Student: The target is 3-hydroxybutyryl-CoA dehydratase: MPILVSTAGLAAYVGRRLVAENWFEIDQARIDRFAEVTGDHQFIHVDPVAARATPFGSTIAHGYLTLSLLPLLLEPIQLQPEDVSWGLNYGLDRLRFLAPVPASAAVRAVSTLLAVEDKGGDRLLMRSEVAVEIRGSDRPALAATTLAMWVLGAPPAA

The starting design is an 87-residue minibinder: MNPEEARLFLKNHLEEWKLKVKNSKLSKADKKEQYKILKRSSKKIDVFFDAVDKTDDKDEHYSALYQAMLMLAPDFYQLIQIFRNAQ

Here is the predicted structure of the unmutated complex.
């Protein structure tokens, strides 16, 4: 499901905006489970009656829930070197939460490869600008600069 | 929504809440507490958006409504709890 690209071919993707085709709904059940797992039960996430009366108009997803969905949301547009042994979500250079994600809203990822850096030792660092869009909104839920580290080498033969 | 539209949206929400309080069956004391909280919320909005208007930070402008809504959440919690306790 990721986009397989030769190591040499990655340079051609720098600057190219990729948009995930499908929208993903963040429902209240998922928000409630994230609250349970993290201990963040603030009323704006878990009390639909109270949250509906606020300017939010509904409960909202935790910002970190939306961030945690990046592997799922990015998978169909992820640029992956063909000869990868394994990969690592190495980190983030920047992250901003920009808009609330109402319960039952649908989101998708948008990604632009910014740079590919040879770190030596068969490692590539891929830096990307990522946004999580909210269907029907001009404002993304978050914007981030993501760092994916890939270790090159053919996967073991089956 | 730009910061100017966001300020107006939130101010209008407070005015709608004020009408809800006026038309409610809350006690005189509870209504007085509601108006006190609403006045505090209105001042918070002005202070926040006056500060946003002085910055050129695009991310702060872009997220101003979201930040303001989060800033007001404790006030709205108090407003809602008064209604819940009266029922």
């Amino acid at each position: 499901m990721p986009i397989l690209v030769s190591t040499a071919g990655l340079a051609a993707y720098v600057g190219r905006r990729l948009v995930a085709e499908n929208w993903f709904e963040i429902d209240q059940a998922r928000i409630d489970r994230f609250a349970e797992v993290t201990g963040d039960h603030q009323f704006i996430h878990v009390d639909p009656v109270a949250a509906r009366a606020t300017p939010f108009g509904s409960t909202i997803a935790h910002g970190y829930l939306t961030l945690s969905l990046l592997p799922l949301l990015l998978e169909p547009i992820q640029l992956q070197p063909e000869d990868v042994s394994w990969g690592l979500n190495y980190g983030l250079d920047r992250l901003r939460f920009l808009a609330p994600v109402p319960a039952s809203a649908a989101v998708r990822a948008v990604s632009t490869l910014l740079a590919v850096e040879d770190k030596g030792g068969d490692r590539l660092l891929m830096r990307s600008e990522v946004a999580v869009e909210i269907r029907g909104s001009d404002r993304p839920a978050l914007a981030a600069t993501t760092l994916a580290m890939w270790v090159l080498g053919a996967p073991p033969a089956a | 929504m730009n910061p100017e539209e966001a300020r107006l949206f939130l101010k209008n929400h407070l005015e709608e809440w004020k009408l809800k309080v006026k038309n409610s069956k809350l006690s005189k004391a509870d209504k007085k507490e509601q108006y006190k909280i609403l006045k505090r919320s209105s001042k918070k909005i002005d202070v926040f958006f006056d500060a946003v208007d002085k910055t050129d930070d695009k991310d702060e402008h872009y997220s101003a409504l979201y930040q303001a809504m989060l800033m007001l959440a404790p006030d709205f919690y108090q407003l809602i709890q008064i209604f819940r306790n009266a029922q």

How does it sit?

Tutor: All structures and binding changes here are computed predictions, not laboratory measurements. The binder's third helix lies across the target's Phe43, Pro55, Phe56 and the stretch from Phe97 to Pro100. Toward its ends, binder Asp59 and Arg84 form salt bridges with target Arg94 and Asp47, respectively. The first helix adds Leu10, His13 and Trp17 around target Ala53 and Pro55.

Student: The first step is Asp59→Gln in the binder. What comes of neutralizing the partner of target Arg94?

Tutor: The ranking hardly moves, so the start remains the working design. Glutamine hydrogen-bonds to target Arg94 and Arg96, which may compensate for the salt bridge.

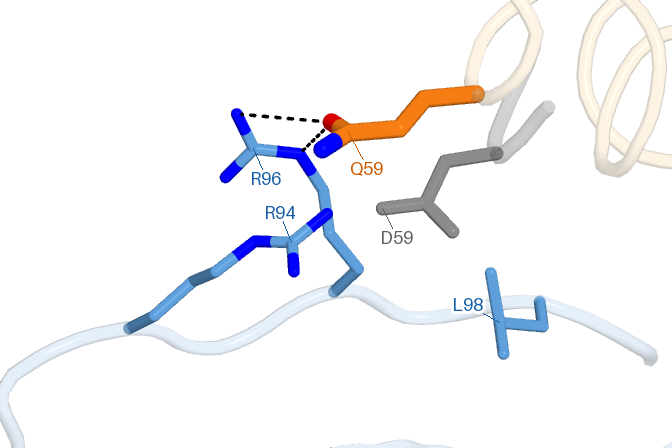
Asp59→Gln, with the old side chain gray, the new one orange, and target Arg94, Arg96 and Leu98 blue. Each close-up shows one of several predicted models, with close polar atoms joined by dashes; the description keeps to bonds found in a majority of the models.

Student: Binder Tyr77, in the third helix, rests against target Phe43. What about Tyr77→His?

Tutor: Predicted binding is about the same, and tyrosine stays. Histidine also meets Phe43, so the smaller ring seems to serve equally well.

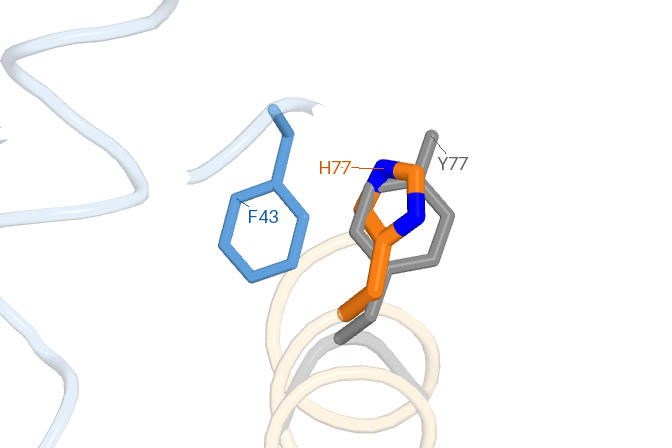
Tyr77→His beside target Phe43.

Student: And Asn2→Val, in the binder's opening loop, where asparagine grazes target Arg139?

Tutor: It ranks level and is not kept. Valine has no lasting target contact, and there was apparently little to lose.

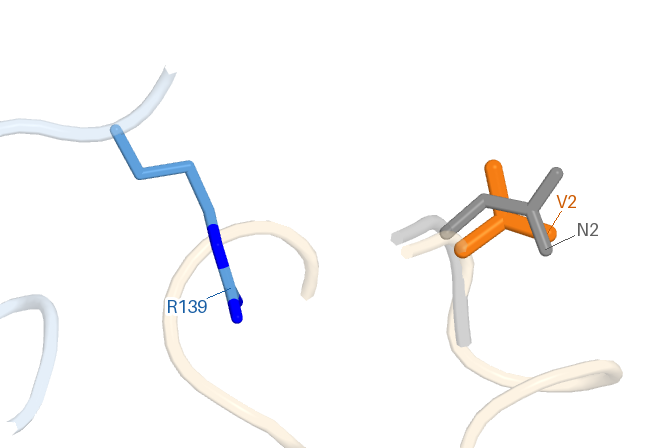
Asn2→Val near target Arg139.

Student: Phe9, in the binder's first helix, only brushes target Pro55. How does Phe9→Asp fare?

Tutor: With no real change in rank, phenylalanine remains. Aspartate makes no stable contact, suggesting that this light touch matters little in this design.

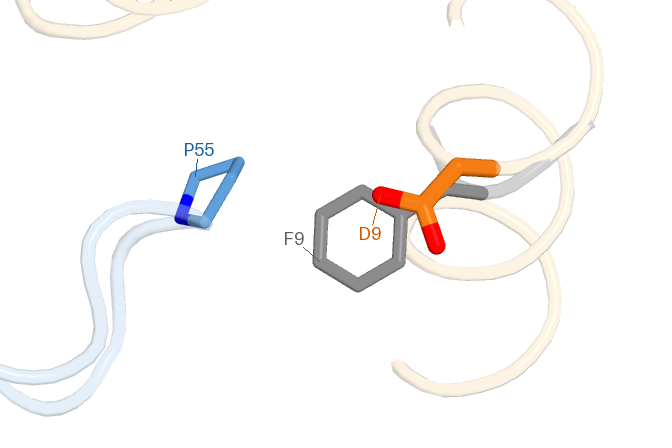
Phe9→Asp near target Pro55.

Student: Binder Tyr66, in the third helix, lies against target Phe56 and Phe97 through Pro100. What does Tyr66→His do?

Tutor: It is predicted to weaken binding and is dropped. Histidine keeps target Leu98, Ala99 and Pro100 but loses both phenylalanines, while binder Tyr62 loses its hydrogen bond to the backbone of target Asp138. The smaller, more polar ring probably fills this hydrophobic patch less well.

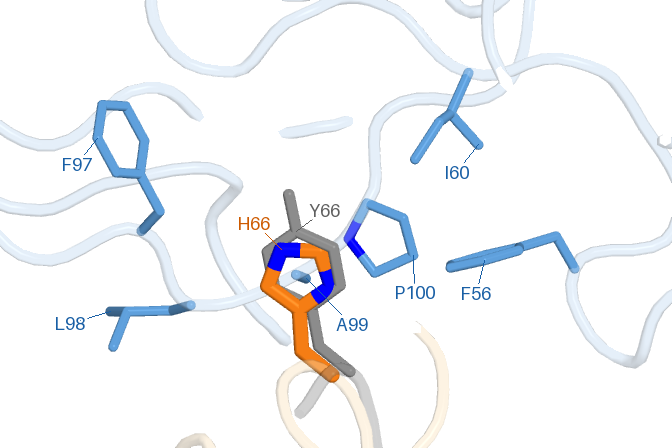
Tyr66→His among target Phe56, Phe97, Leu98, Ala99 and Pro100.

Student: In the first helix, binder His13 touches target Pro55 and hydrogen-bonds to the backbone of target Ala53. What about His13→Val?

Tutor: It ranks about equal, so histidine stays. Valine gives up the hydrogen bond and scarcely reaches Pro55, while binder Tyr77 gains contact with target Ala50, perhaps offsetting that.

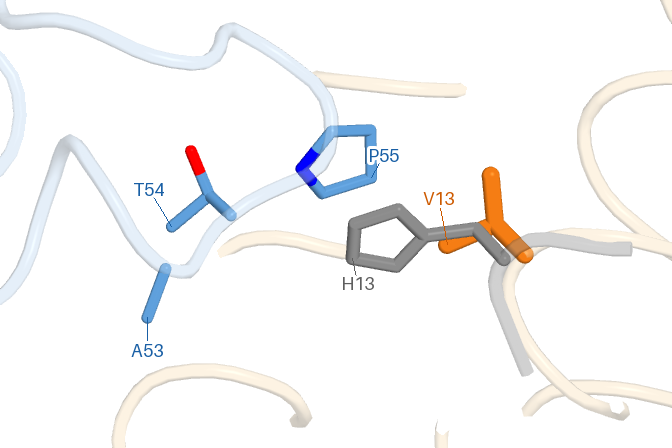
His13→Val beside target Ala53, Thr54 and Pro55.

Student: And Ser63→Ala, where the third helix meets target Leu98?

Tutor: Predicted binding holds steady, and serine remains. Alanine still touches Leu98, though binder Tyr62 no longer does. The serine hydroxyl appears dispensable.

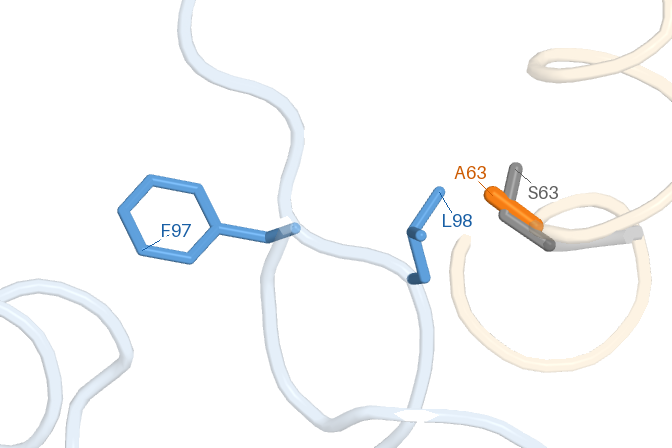
Ser63→Ala beside target Phe97 and Leu98.

Student: Tyr77→Glu replaces the ring against target Phe43 with an acid. What happens?

Tutor: That ranks higher and becomes the working design. Glutamate still lies against Phe43, and binder His13 gains contact with target Thr54. Its methylene groups may supply the packing while its charge faces water, but no new salt bridge explains the gain.

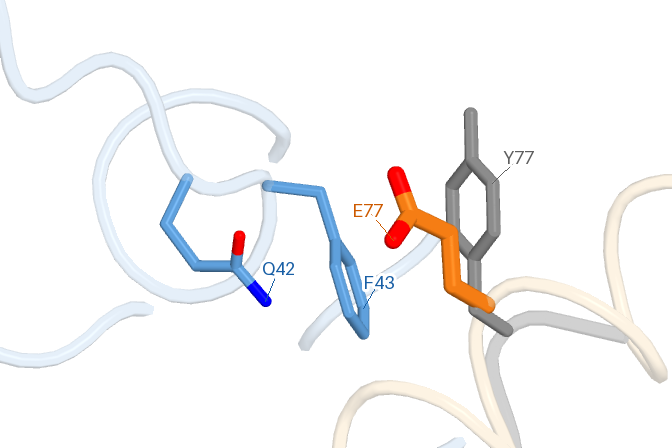
Tyr77→Glu beside target Gln42 and Phe43.

Student: Binder Leu65, in the third helix, has no regular contact with the target. What about Leu65→Asp?

Tutor: This substitution is predicted to strengthen binding and joins Glu77 in the working design. Aspartate forms a salt bridge with target Arg139, the likely source of the gain. Meanwhile binder Met1 loses its backbone hydrogen bond to that arginine, and binder Phe9 settles against target Pro55.

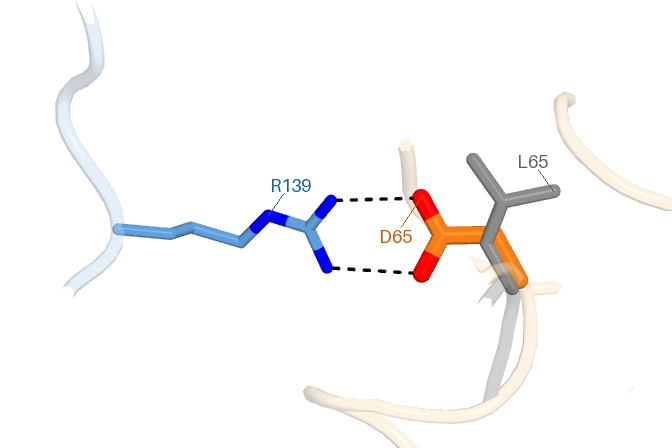
Leu65→Asp near target Arg139.

Student: Further along that helix, binder Ile80 sits against target Ala50. How does Ile80→Tyr do?

Tutor: It ranks far lower, so isoleucine stays. Tyrosine touches target Val49 as well as Ala50, but binder His13 loses target Thr54. The bulky ring may shift how the binder sits, so touching more residues need not mean fitting better.

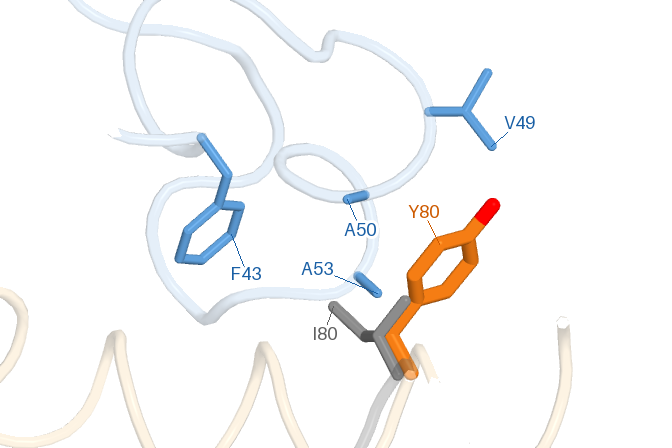
Ile80→Tyr among target Phe43, Val49, Ala50 and Ala53.

Student: What about Glu77→Ile, again at the contact with target Phe43?

Tutor: Binding is predicted to weaken greatly, and glutamate is retained. Isoleucine also touches Phe43, so the contacts leave this unexplained. Tyrosine, histidine and glutamate all offer a polar group and none branches at the beta carbon; either feature might matter.

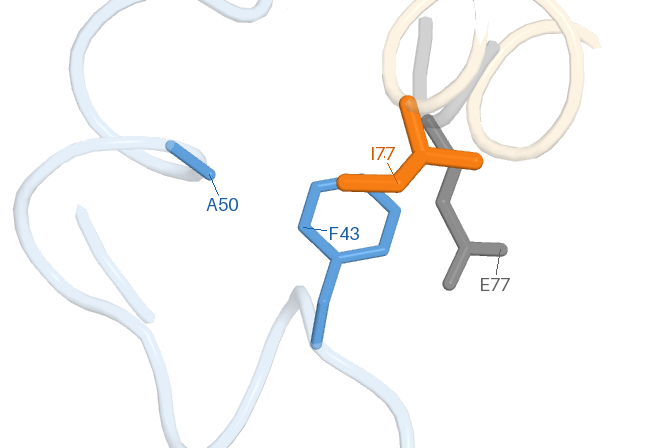
Glu77→Ile near target Phe43 and Ala50.

Student: And Ala29→Glu, in the binder's second helix, away from the target?

Tutor: The rank is essentially unchanged, and alanine stays. Glutamate finds no partner on the target either, presumably being too distant.

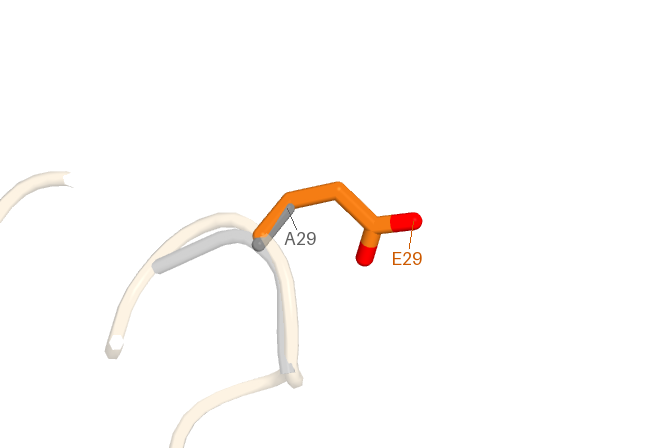
Ala29→Glu, with no target residue close enough to draw.

Student: In the working design, binder Asp59 pairs with both target Arg94 and Arg96. What does Asp59→Met do?

Tutor: It comes out even and is set aside. Methionine lies against target Arg96 and Leu98, possibly trading charge pairing for comparable nonpolar contact.

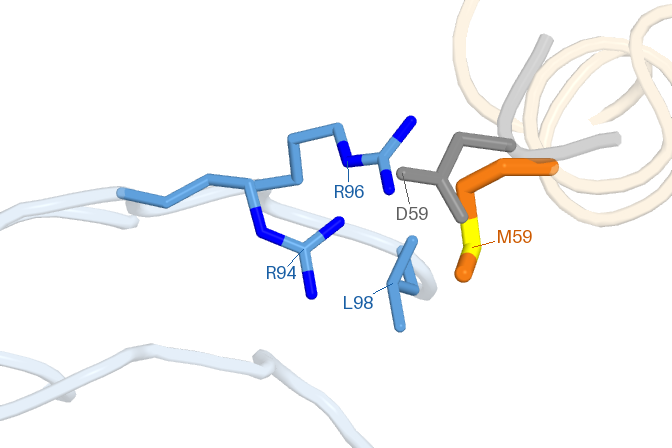
Asp59→Met beside target Arg94, Arg96 and Leu98.

Student: Binder His13 now touches target Thr54 and Pro55, besides its hydrogen bond to target Ala53. What about His13→Phe?

Tutor: It ranks higher and is carried forward. Phenylalanine keeps Thr54 and Pro55 without the hydrogen bond, while binder Phe9 eases away from Pro55. Aromatic rings often stack well on proline, and since valine brought no gain earlier, a broad nonpolar face probably matters more than hydrophobicity alone.

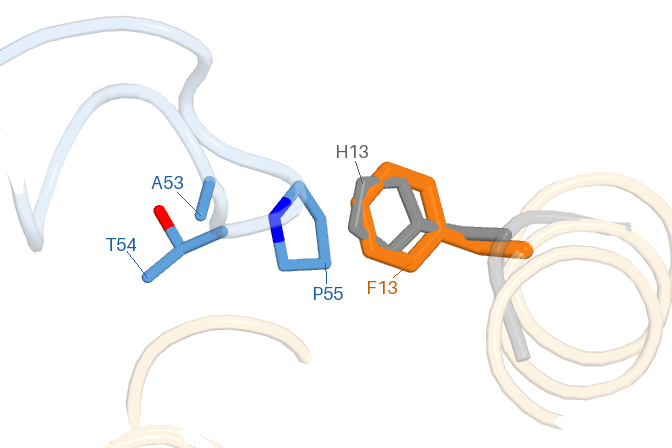
His13→Phe beside target Ala53, Thr54 and Pro55.

Student: Asp59→Gly removes a side chain currently paired with target Arg94. What follows?

Tutor: Predicted binding barely changes, and aspartate remains. Glycine has no persistent target contact, which suggests that the salt bridge contributes little and that glutamine and methionine had little to compensate for.

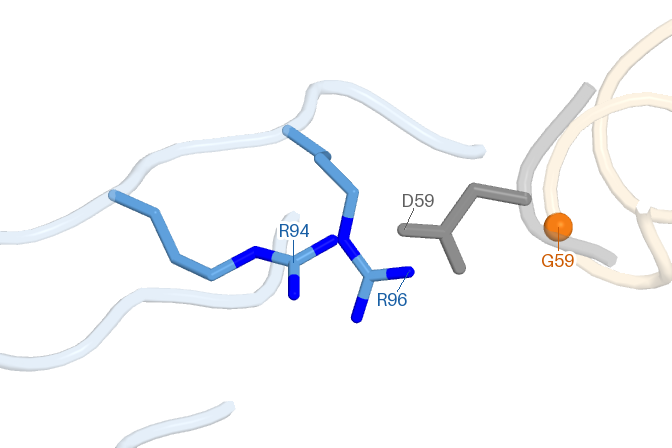
Asp59→Gly near target Arg94 and Arg96.

Student: Binder Tyr62, in the third helix, contacts target Leu98, Arg139 and Pro140, with a backbone hydrogen bond to that arginine. And Tyr62→Asp?

Tutor: The two rank alike, so tyrosine stays. Aspartate loses the packing but keeps the backbone hydrogen bond. Either the ring adds little, or a negative charge near Arg139 makes up for it.

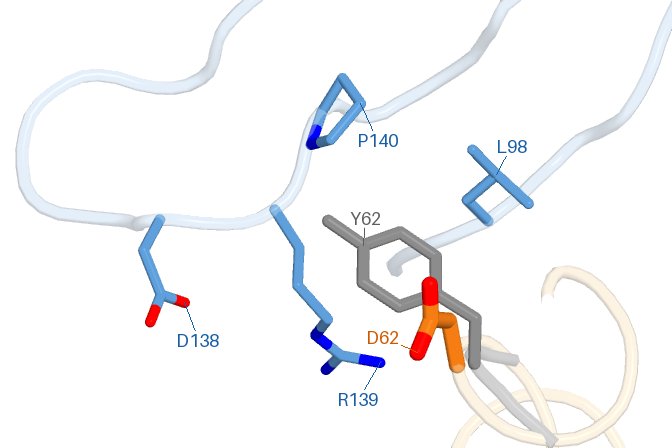
Tyr62→Asp among target Leu98, Asp138, Arg139 and Pro140.

Student: What about Tyr66→Phe, against target Phe56 and Phe97 through Pro100?

Tutor: No appreciable change is predicted, and tyrosine is kept. Phenylalanine touches the same residues. Taken with the histidine result, this suggests that the six-membered ring matters and the hydroxyl is optional.

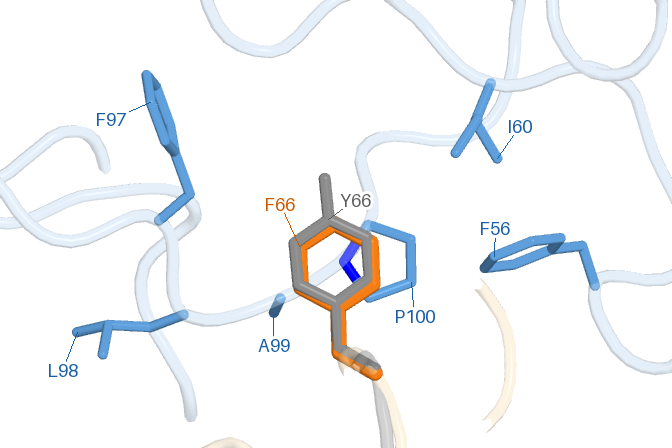
Tyr66→Phe among target Phe56, Phe97, Leu98, Ala99 and Pro100.

Student: Binder Phe9 is again just skimming target Pro55. How does Phe9→Val fare?

Tutor: It ranks lower and is not adopted. Valine makes no sustained target contact, but neither did aspartate, which was tolerated in the starting design, so the contacts do not explain it. Valine's poor helix propensity or the changed neighbor at binder position 13 could be involved.

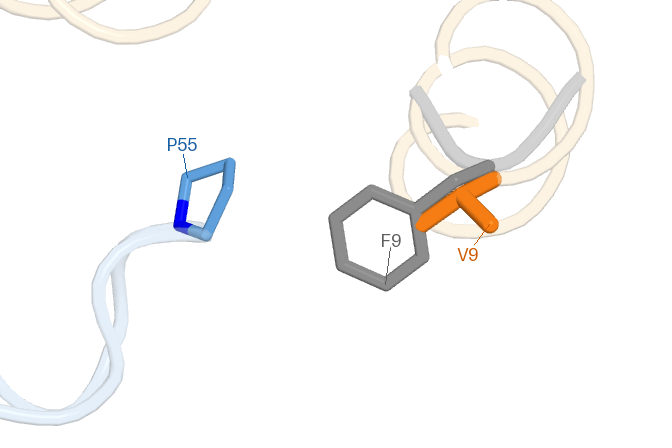
Phe9→Val near target Pro55.

Student: Which design ranks highest overall?

Tutor: His13→Phe + Leu65→Asp + Tyr77→Glu, which ranks far above the start and has a confidently predicted interface. Its sequence is: MNPEEARLFLKNFLEEWKLKVKNSKLSKADKKEQYKILKRSSKKIDVFFDAVDKTDDKDEHYSADYQAMLMLAPDFEQLIQIFRNAQ

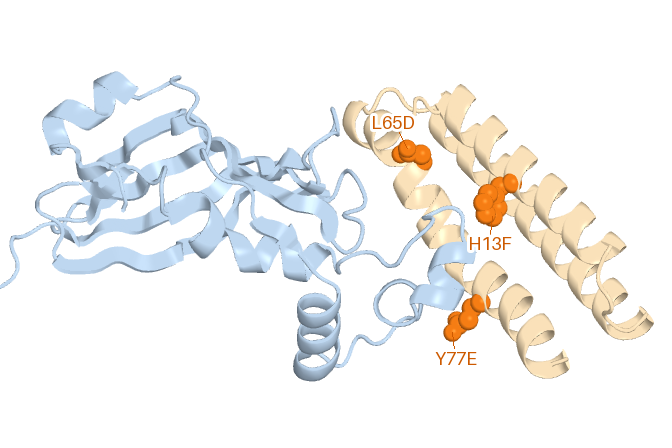
The final complex, with the target pale blue, the binder pale orange, and side chains that differ from the start as orange spheres.

Student: So what does this target want from a binder?

Tutor: The predictions favor a hydrophobic center with well-placed acids nearby. On the binder, that means tyrosine or phenylalanine at 66 against target Phe56 and Phe97 through Pro100, and phenylalanine at 13 over target Thr54 and Pro55. They also favor aspartate at 65 for target Arg139, glutamate at 77 beside target Phe43, and isoleucine over tyrosine at 80 against target Ala50.

Binder Leu10, Trp17, Met69, Leu70, Ala73 and Phe76 extend the modelled packing, and binder Arg84 pairs with target Asp47, though no substitution tests these. Binder positions 59, 62 and 63 touch the target but tolerate the changes tried. The predictions argue against histidine at 66 and valine at 9, and most strongly against isoleucine at 77 and tyrosine at 80.